# Binding a helix and a strand edge with a nanobody

How can one binder satisfy charged side chains, hydrophobic surface and exposed backbone all at once? A site on the bacterial enzyme 2,4-dihydroxyhept-2-ene-1,7-dioic acid aldolase presents all three, and any polar group that loses its water on binding needs a new partner. All structures and outcomes here are predictions, with no affinity measurements behind them.

Target sequence: MTETQTLRAVAHVPTAHASKYLQQLCKHFAHKIPATFDEAQGSLAFSLGDCRLTARGGTLELAVSSPDAAALAQLEDVVARHLVRFAFREELAIDWQAA

Starting nanobody: QVQLQESGGGLVQPGGSLRLSCAASGFTVRLNETYWVRQAPEKGLEWVSTIEPLPGDTYYKDSVKGRFTVSRDNAKNTLYLQMNSLKPEDAAQYYCAAYVRRGRHGRQYRGQGTQVTVSS

Co-folded model of the target and the binder:
Amino acid sequence: MTETQTLRAVAHVPTAHASKYLQQLCKHFAHKIPATFDEAQGSLAFSLGDCRLTARGGTLELAVSSPDAAALAQLEDVVARHLVRFAFREELAIDWQAA
Amino acid sequence: QVQLQESGGGLVQPGGSLRLSCAASGFTVRLNETYWVRQAPEKGLEWVSTIEPLPGDTYYKDSVKGRFTVSRDNAKNTLYLQMNSLKPEDAAQYYCAAYVRRGRHGRQYRGQGTQVTVSS
Repeated sequence: MTETQTLRAVAHVPTAHASKYLQQLCKHFAHKIPATFDEAQGSLAFSLGDCRLTARGGTLELAVSSPDAAALAQLEDVVARHLVRFAFREELAIDWQAA
Repeated sequence: QVQLQESGGGLVQPGGSLRLSCAASGFTVRLNETYWVRQAPEKGLEWVSTIEPLPGDTYYKDSVKGRFTVSRDNAKNTLYLQMNSLKPEDAAQYYCAAYVRRGRHGRQYRGQGTQVTVSS
């Protein structure tokens, strides 16, 4: 059996600073993991799985994927904690939904 | 029901020390990211220090490294900030904050703050 099972989760975070936070997150992790990004999109290749970021008209979309449910949950936590850390001036709420 | 109560602020001379406390209820400080931010008069909020959930790695703003230490007492569910070698630029309202998650939902909470004044 060579089929990989990819588990996915998405969070849509309303914020006027979506591009700023996307870039801060990607710059932070670029020192540790493979990262590509610009002001509108980003991609982070964690050992736990992948995270894609999209800044779109007042929303920061976070999309994570992993072959393992425990790793997916850890990746959700890592991404969300760092977003909130950079967004310390706001009261963000982050809701992950299976995708 | 999440509550954060800061204490330990006060007036201190340059070079002095203060220890801030943040008593937390409604969540467990061991399992959630907690941090300190501050706001000086006529300035925006500034991040100071973070302590991660277990194993508890700590991070500091460059200007406070070596002078400030963030820690927690899991039994008392309390976050601390030990501030040594205080400078006038450290004077601010200090807030403790937490990112509290329940399952796949997370939200930031912040306390009311405690005032630190540094004067010669």

Numbering is sequential along each chain and follows no antibody scheme. A target helix carries acidic E76 and D77, basic R81, and nonpolar A80 and V84. A loop bearing F88 then leads into the strand L92–I94, followed by D95 and W96. The nanobody's CDR1 and CDR2 loops face the helix, its framework covers target F88, and its CDR3 touches the helix while running along the strand.

## The charged rim and the CDR loops

Trial 1 makes R101K/R104S/R107G in CDR3, and predicted affinity decreases sharply. The three arginines form salt bridges with target D77, E76 and E91, respectively. The variant has no reliable modelled pose, but removing two positive charges opposite an acidic surface is a plausible cause.

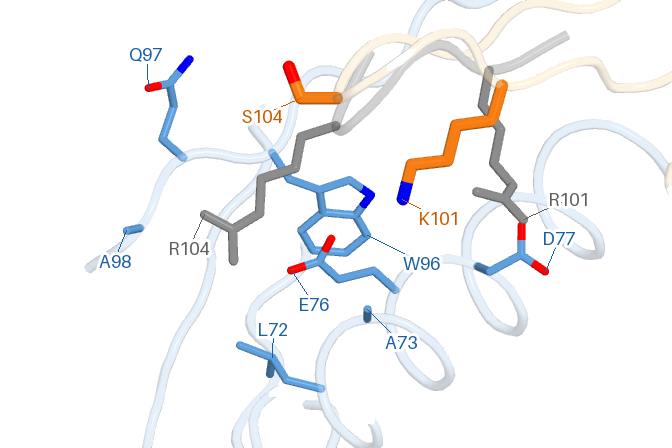
R104S and R101K near target E76, D77 and W96, with old side chains gray, new ones orange and target residues blue. Dashes in these pictures mark polar contacts in a single prediction; the discussion ignores those that don't recur across predictions.

Trial 2 combines E33W/Y35M in CDR1 with R104W in CDR3, giving a much poorer predicted binder. Tryptophan cannot reproduce the salt bridges from binder E33 to target R81 and R85, or from binder R104 to target E76. The complex is too uncertain to separate lost charge from added bulk.

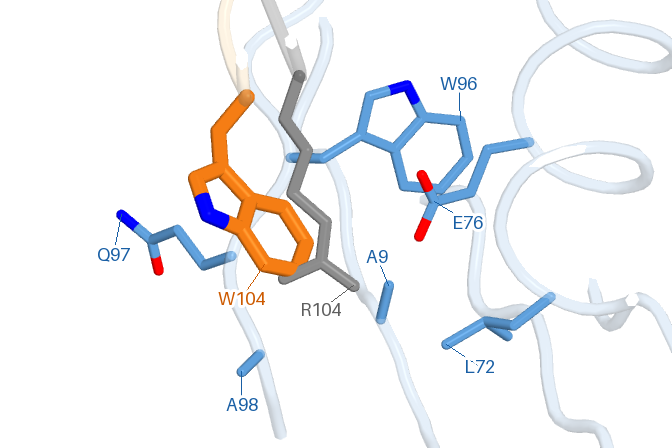
R104W near target E76 and W96.

Trial 3, E52Y/G106F in CDR2 and CDR3, is predicted to weaken binding greatly. Binder E52 pairs with target R81 and R85, while binder G106 makes a backbone hydrogen bond with target I94. Lost charge or crowding at the strand could be responsible, though no dependable structure emerges.

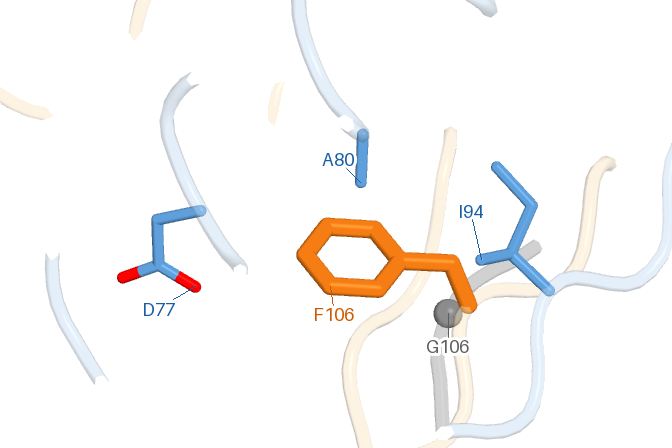
G106F near target D77, A80 and I94.

Trial 4 joins T50W/Y59D in CDR2 to Q108W in CDR3, and predicted affinity is essentially unchanged. Binder W50 still rests against target R85, while D59 loses a marginal contact there. Binder W108 lies against target V84 and E91 but gives up glutamine's bonds to the backbone of target E90 and L92. A new salt bridge from binder R110 to target E91 may compensate. The starting design remains the current lead.

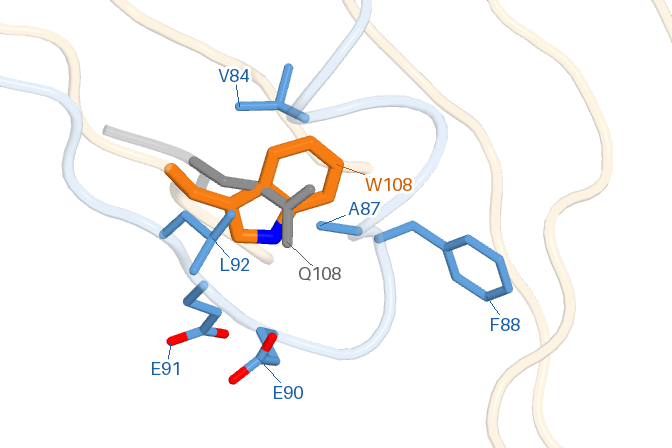
Q108W near target V84, E91 and L92.

## CDR3 between helix and strand

Trial 5 makes R101K/Q108T in CDR3, and predicted affinity increases. Binder K101 retains the salt bridge to target D77. Binder T108 keeps the contact with target V84 and the backbone pairing with L92, and trades a bond to target E90 for another to the L92 backbone. Threonine's methyl and hydroxyl may suit this mixed environment, although neither change is tested alone. Both enter the current lead.

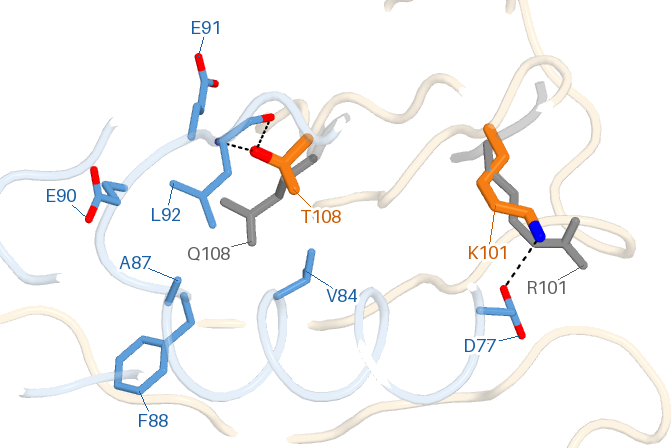
Q108T and R101K with target D77, V84 and L92.

Trial 6, E33L/Y99L in CDR1 and CDR3, is about equal by the score. Binder L33 exchanges two salt bridges for nonpolar contact, touching target R81 and V84. Binder L99 keeps target A80 and V84 but loses tyrosine's reach to R81 and I94. The changes may be neutral or may cancel, and the pair is not adopted.

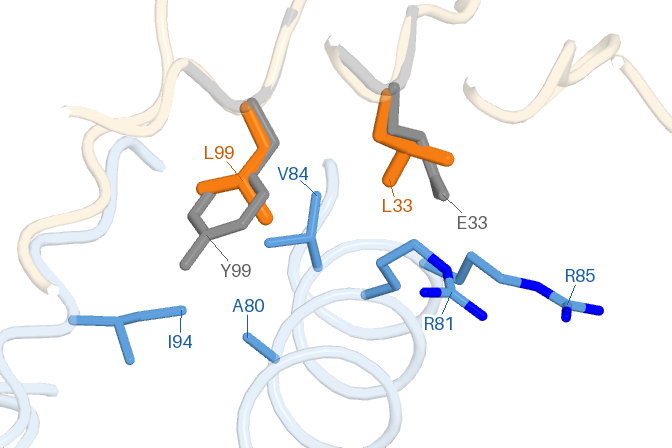
Y99L and E33L with target A80, R81, V84 and I94.

Trial 7 introduces H105N in CDR3 and yields a better predicted binder. Histidine hydrogen-bonds to target D95, whereas asparagine stays against D95 and bonds to the backbone of target W96. The small amide seems to fit this exposed backbone well, even though binder R104 loses its own bond there. N105 is carried forward.

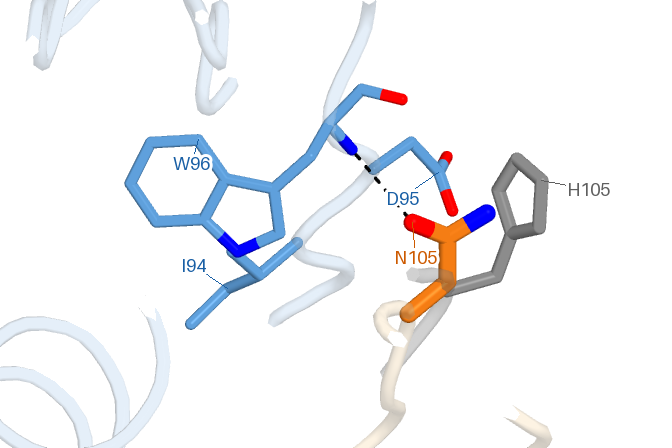
H105N beside target D95 and W96.

In trial 8, the CDR3 change K101H makes predicted affinity decrease steeply. Lysine's salt bridge to target D77 disappears, and histidine finds no lasting contact. Being shorter and mostly neutral, it probably lacks both the reach and the charge.

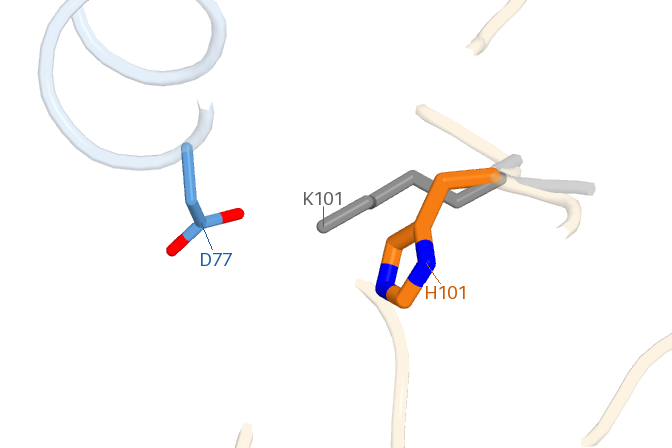
K101H and target D77.

Trial 9, N105F/G106Y in CDR3, is far inferior by the score. Binder F105 touches target A93 and D95 but loses asparagine's bond to W96. Binder Y106 keeps its backbone pairing and adds contacts with target D77, A80 and W96. Meanwhile, binder E33 and E52 lose their salt bridges to target R81, and binder Y99 leaves target I94. Extra local packing may come at the expense of the wider fit.

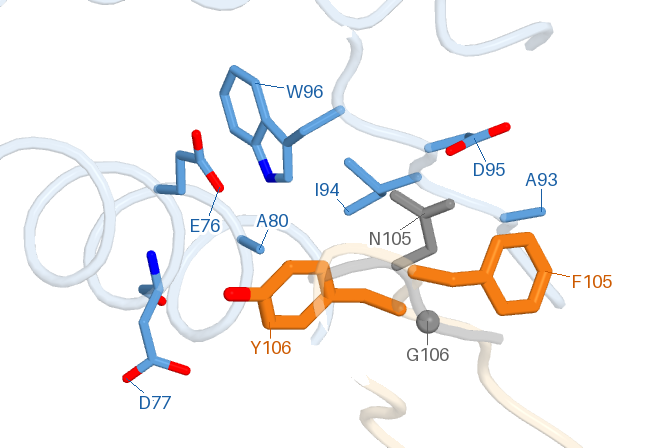
G106Y and N105F near target D77, A80, D95 and W96.

Trial 10 places Y99M in CDR3, and the result is expected to be a much weaker binder. Methionine preserves contact with target A80, R81 and V84 but not I94. Yet leucine also loses I94 in trial 6, alongside E33L, with no net penalty, so that contact is an incomplete explanation.

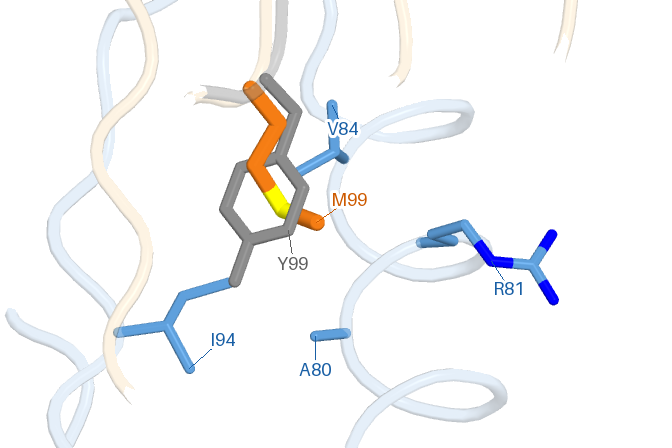
Y99M among target A80, R81, V84 and I94.

Trial 11, K101Y in CDR3, is predicted to weaken binding. Tyrosine replaces the salt bridge to target D77 with a hydrogen bond, and binder Y99 loses touch with target R81. The penalty is milder than with histidine, suggesting that a neutral bond recovers part of what the charge provides.

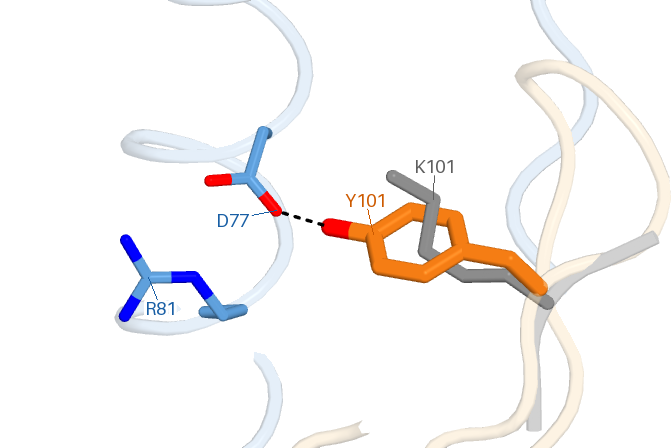
K101Y near target D77 and R81.

## The helix face and the adjoining loop

Trial 12 combines E33L/T34M in CDR1 with D57P in CDR2 and is superior by the score. Binder L33 lies against target R81 without glutamate's salt bridge, while binder E52 still pairs with that arginine. Binder positions 34 and 57 have no persistent target contact before or after, so any effect may come through loop shape. The contacts cannot assign the credit, and all three changes join the current lead.

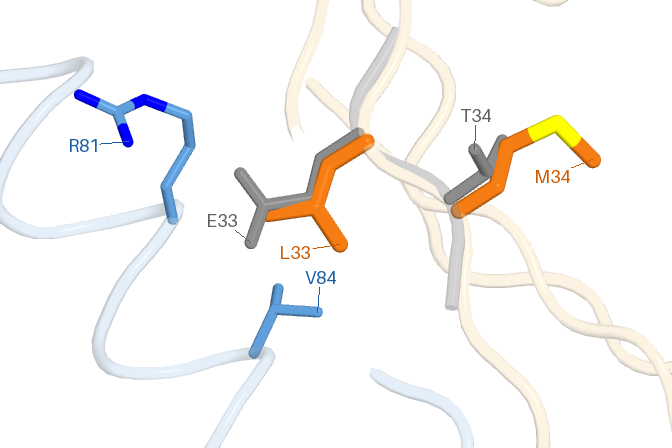
E33L and T34M with target R81 and V84.

With T108N in CDR3, trial 13 gives a poorer predicted binder. Asparagine keeps the bonds to target L92 and adds one to the E90 backbone, but it rests on target E91 instead of V84. Binder R110 also loses its hydrogen bond to target E91. The added polar bond apparently does not repay these losses.

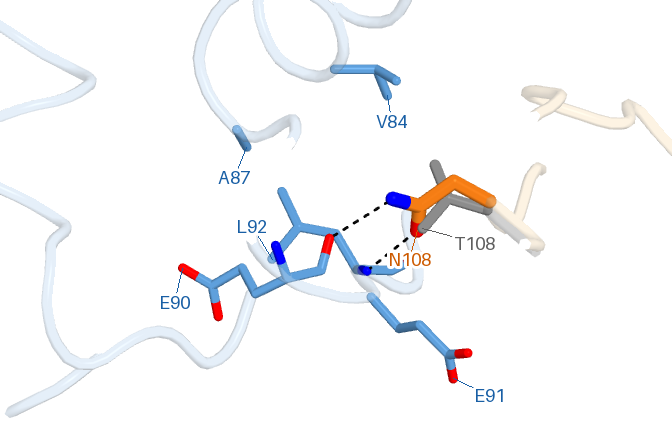
T108N near target V84, E90, E91 and L92.

## The strand edge and its acidic neighbors

Trial 14 makes R104K/Y109F in CDR3, and predicted affinity holds steady. Like arginine, lysine pairs with target E76 and lies against W96, while either ring at binder position 109 only grazes target E91. The current lead stays as it is.

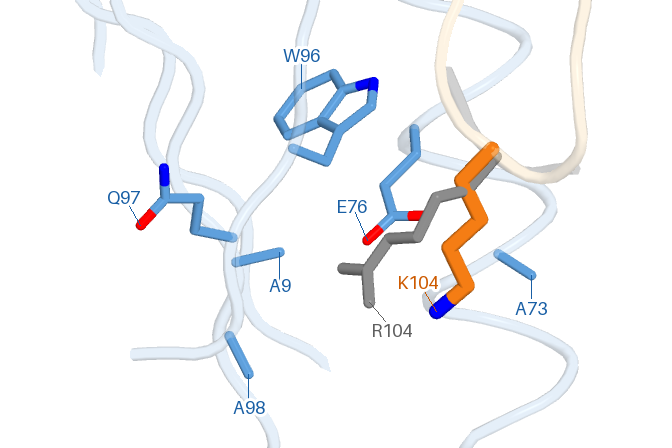
R104K near target E76 and W96.

Trial 15, K101R/N105H/T108R in CDR3, is expected to be a far weaker binder. It restores two starting residues, opposite target D77 and D95, and puts a long cation where threonine meets target V84 and L92. Poor accommodation of that arginine is conceivable, but the variant cannot be placed with confidence.

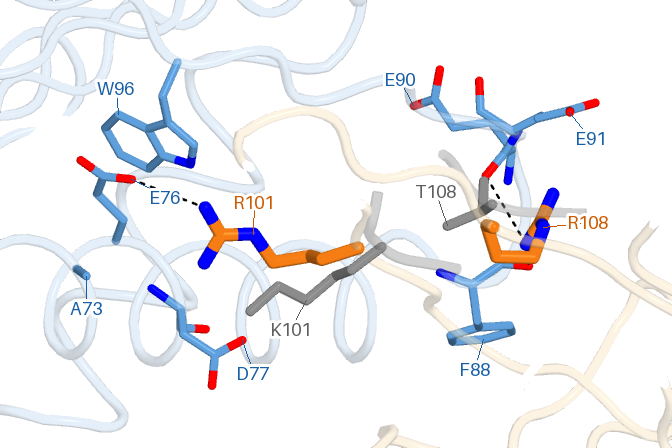
T108R and K101R with target D77, F88 and E91.

Trial 16 applies R104N/N105R/G106N to CDR3, and predicted affinity decreases. Binder position 104 loses its salt bridge to target E76, while position 105 gains one to target D95 in place of its bond to W96. Binder N106 adds contacts with target I94 as binder Y99 loses its own. The new interactions seem not to make up for the old.

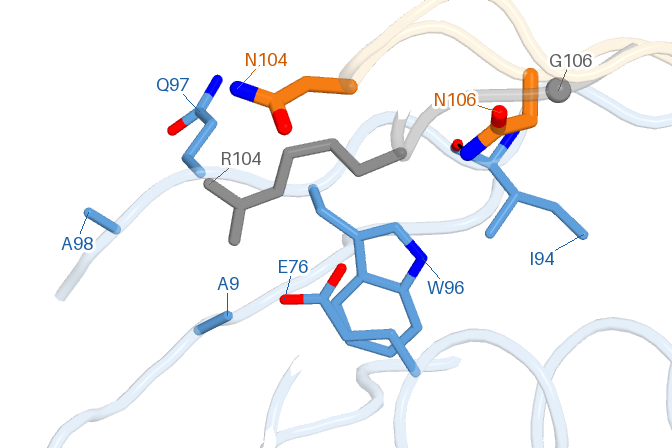
G106N and R104N near target E76, I94 and W96.

Trial 17, R104K/G106M in CDR3, is inferior by the score. The salt bridge to target E76 survives, and methionine reaches target E76 and W96. However, binder L33, Y35 and Y99 lose contact with target R81, V84 and I94, respectively. Since R104K is tolerated in trial 14, methionine is the likelier cause.

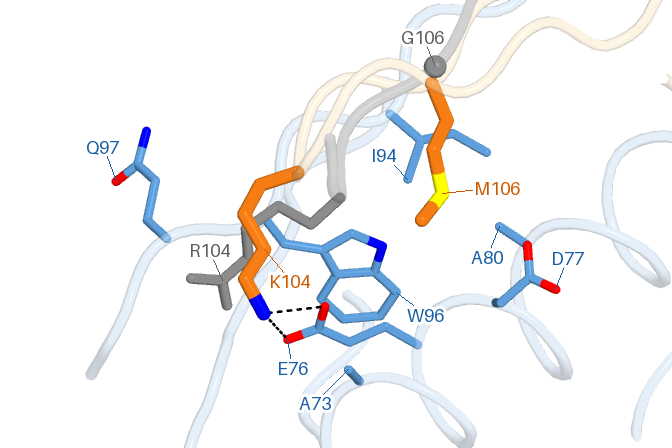
G106M and R104K near target E76, I94 and W96.

Trial 18 makes the single CDR3 change G106A, which is predicted to weaken binding severely. Backbone pairing with target I94 persists, but binder Y99 loses I94 and binder N105 loses its bond to target W96. Even a methyl group may disturb the fit, or the loop may need glycine's backbone freedom. Size alone does not set the penalty, since larger residues cost less in trials 16 and 17, albeit with other changes.

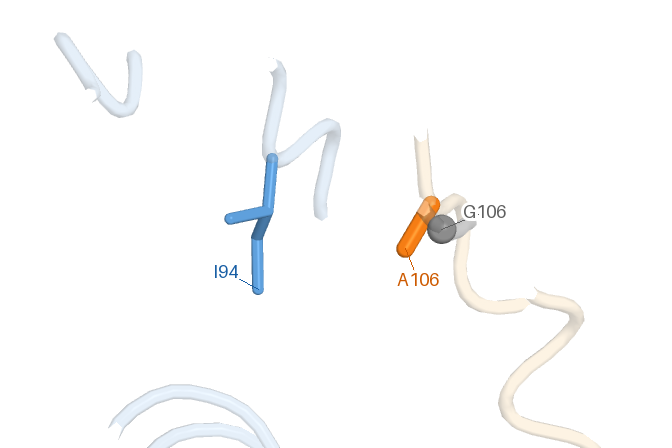
G106A beside target I94.

## What this target wants from a binder

The best design comes from trial 12. It carries E33L/T34M/D57P/R101K/H105N/Q108T and is expected to be a much stronger binder than the start.

Final sequence: QVQLQESGGGLVQPGGSLRLSCAASGFTVRLNLMYWVRQAPEKGLEWVSTIEPLPGPTYYKDSVKGRFTVSRDNAKNTLYLQMNSLKPEDAAQYYCAAYVKRGRNGRTYRGQGTQVTVSS

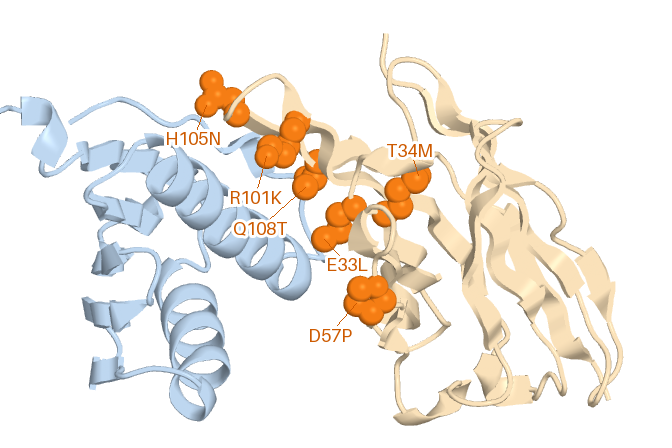
The final complex, with the target pale blue, the binder pale orange and side chains that differ from the start as orange spheres.

The predictions favor a CDR3 that follows the target strand while presenting positive charges to the helix: lysine at binder position 101 for target D77, and arginine or lysine at 104 for target E76. Along the strand, they favor a small amide at binder position 105, glycine at 106, and threonine at 108, which combines backbone bonding with nonpolar contact.

Binder Y99 spans the target's helix and strand, and binder Y35, V37 and W47 surround target F88, although the two framework positions are untested. Target R81 is met by an acid at binder position 52 and by leucine at 33, the latter favored in company with M34 and P57.

The predictions disfavor neutral residues at binder position 101, methionine at 99, and every tested variant that replaces G106 or removes the charge at 104. Added bulk or hydrogen bonds tend not to pay here when existing contacts are lost in exchange.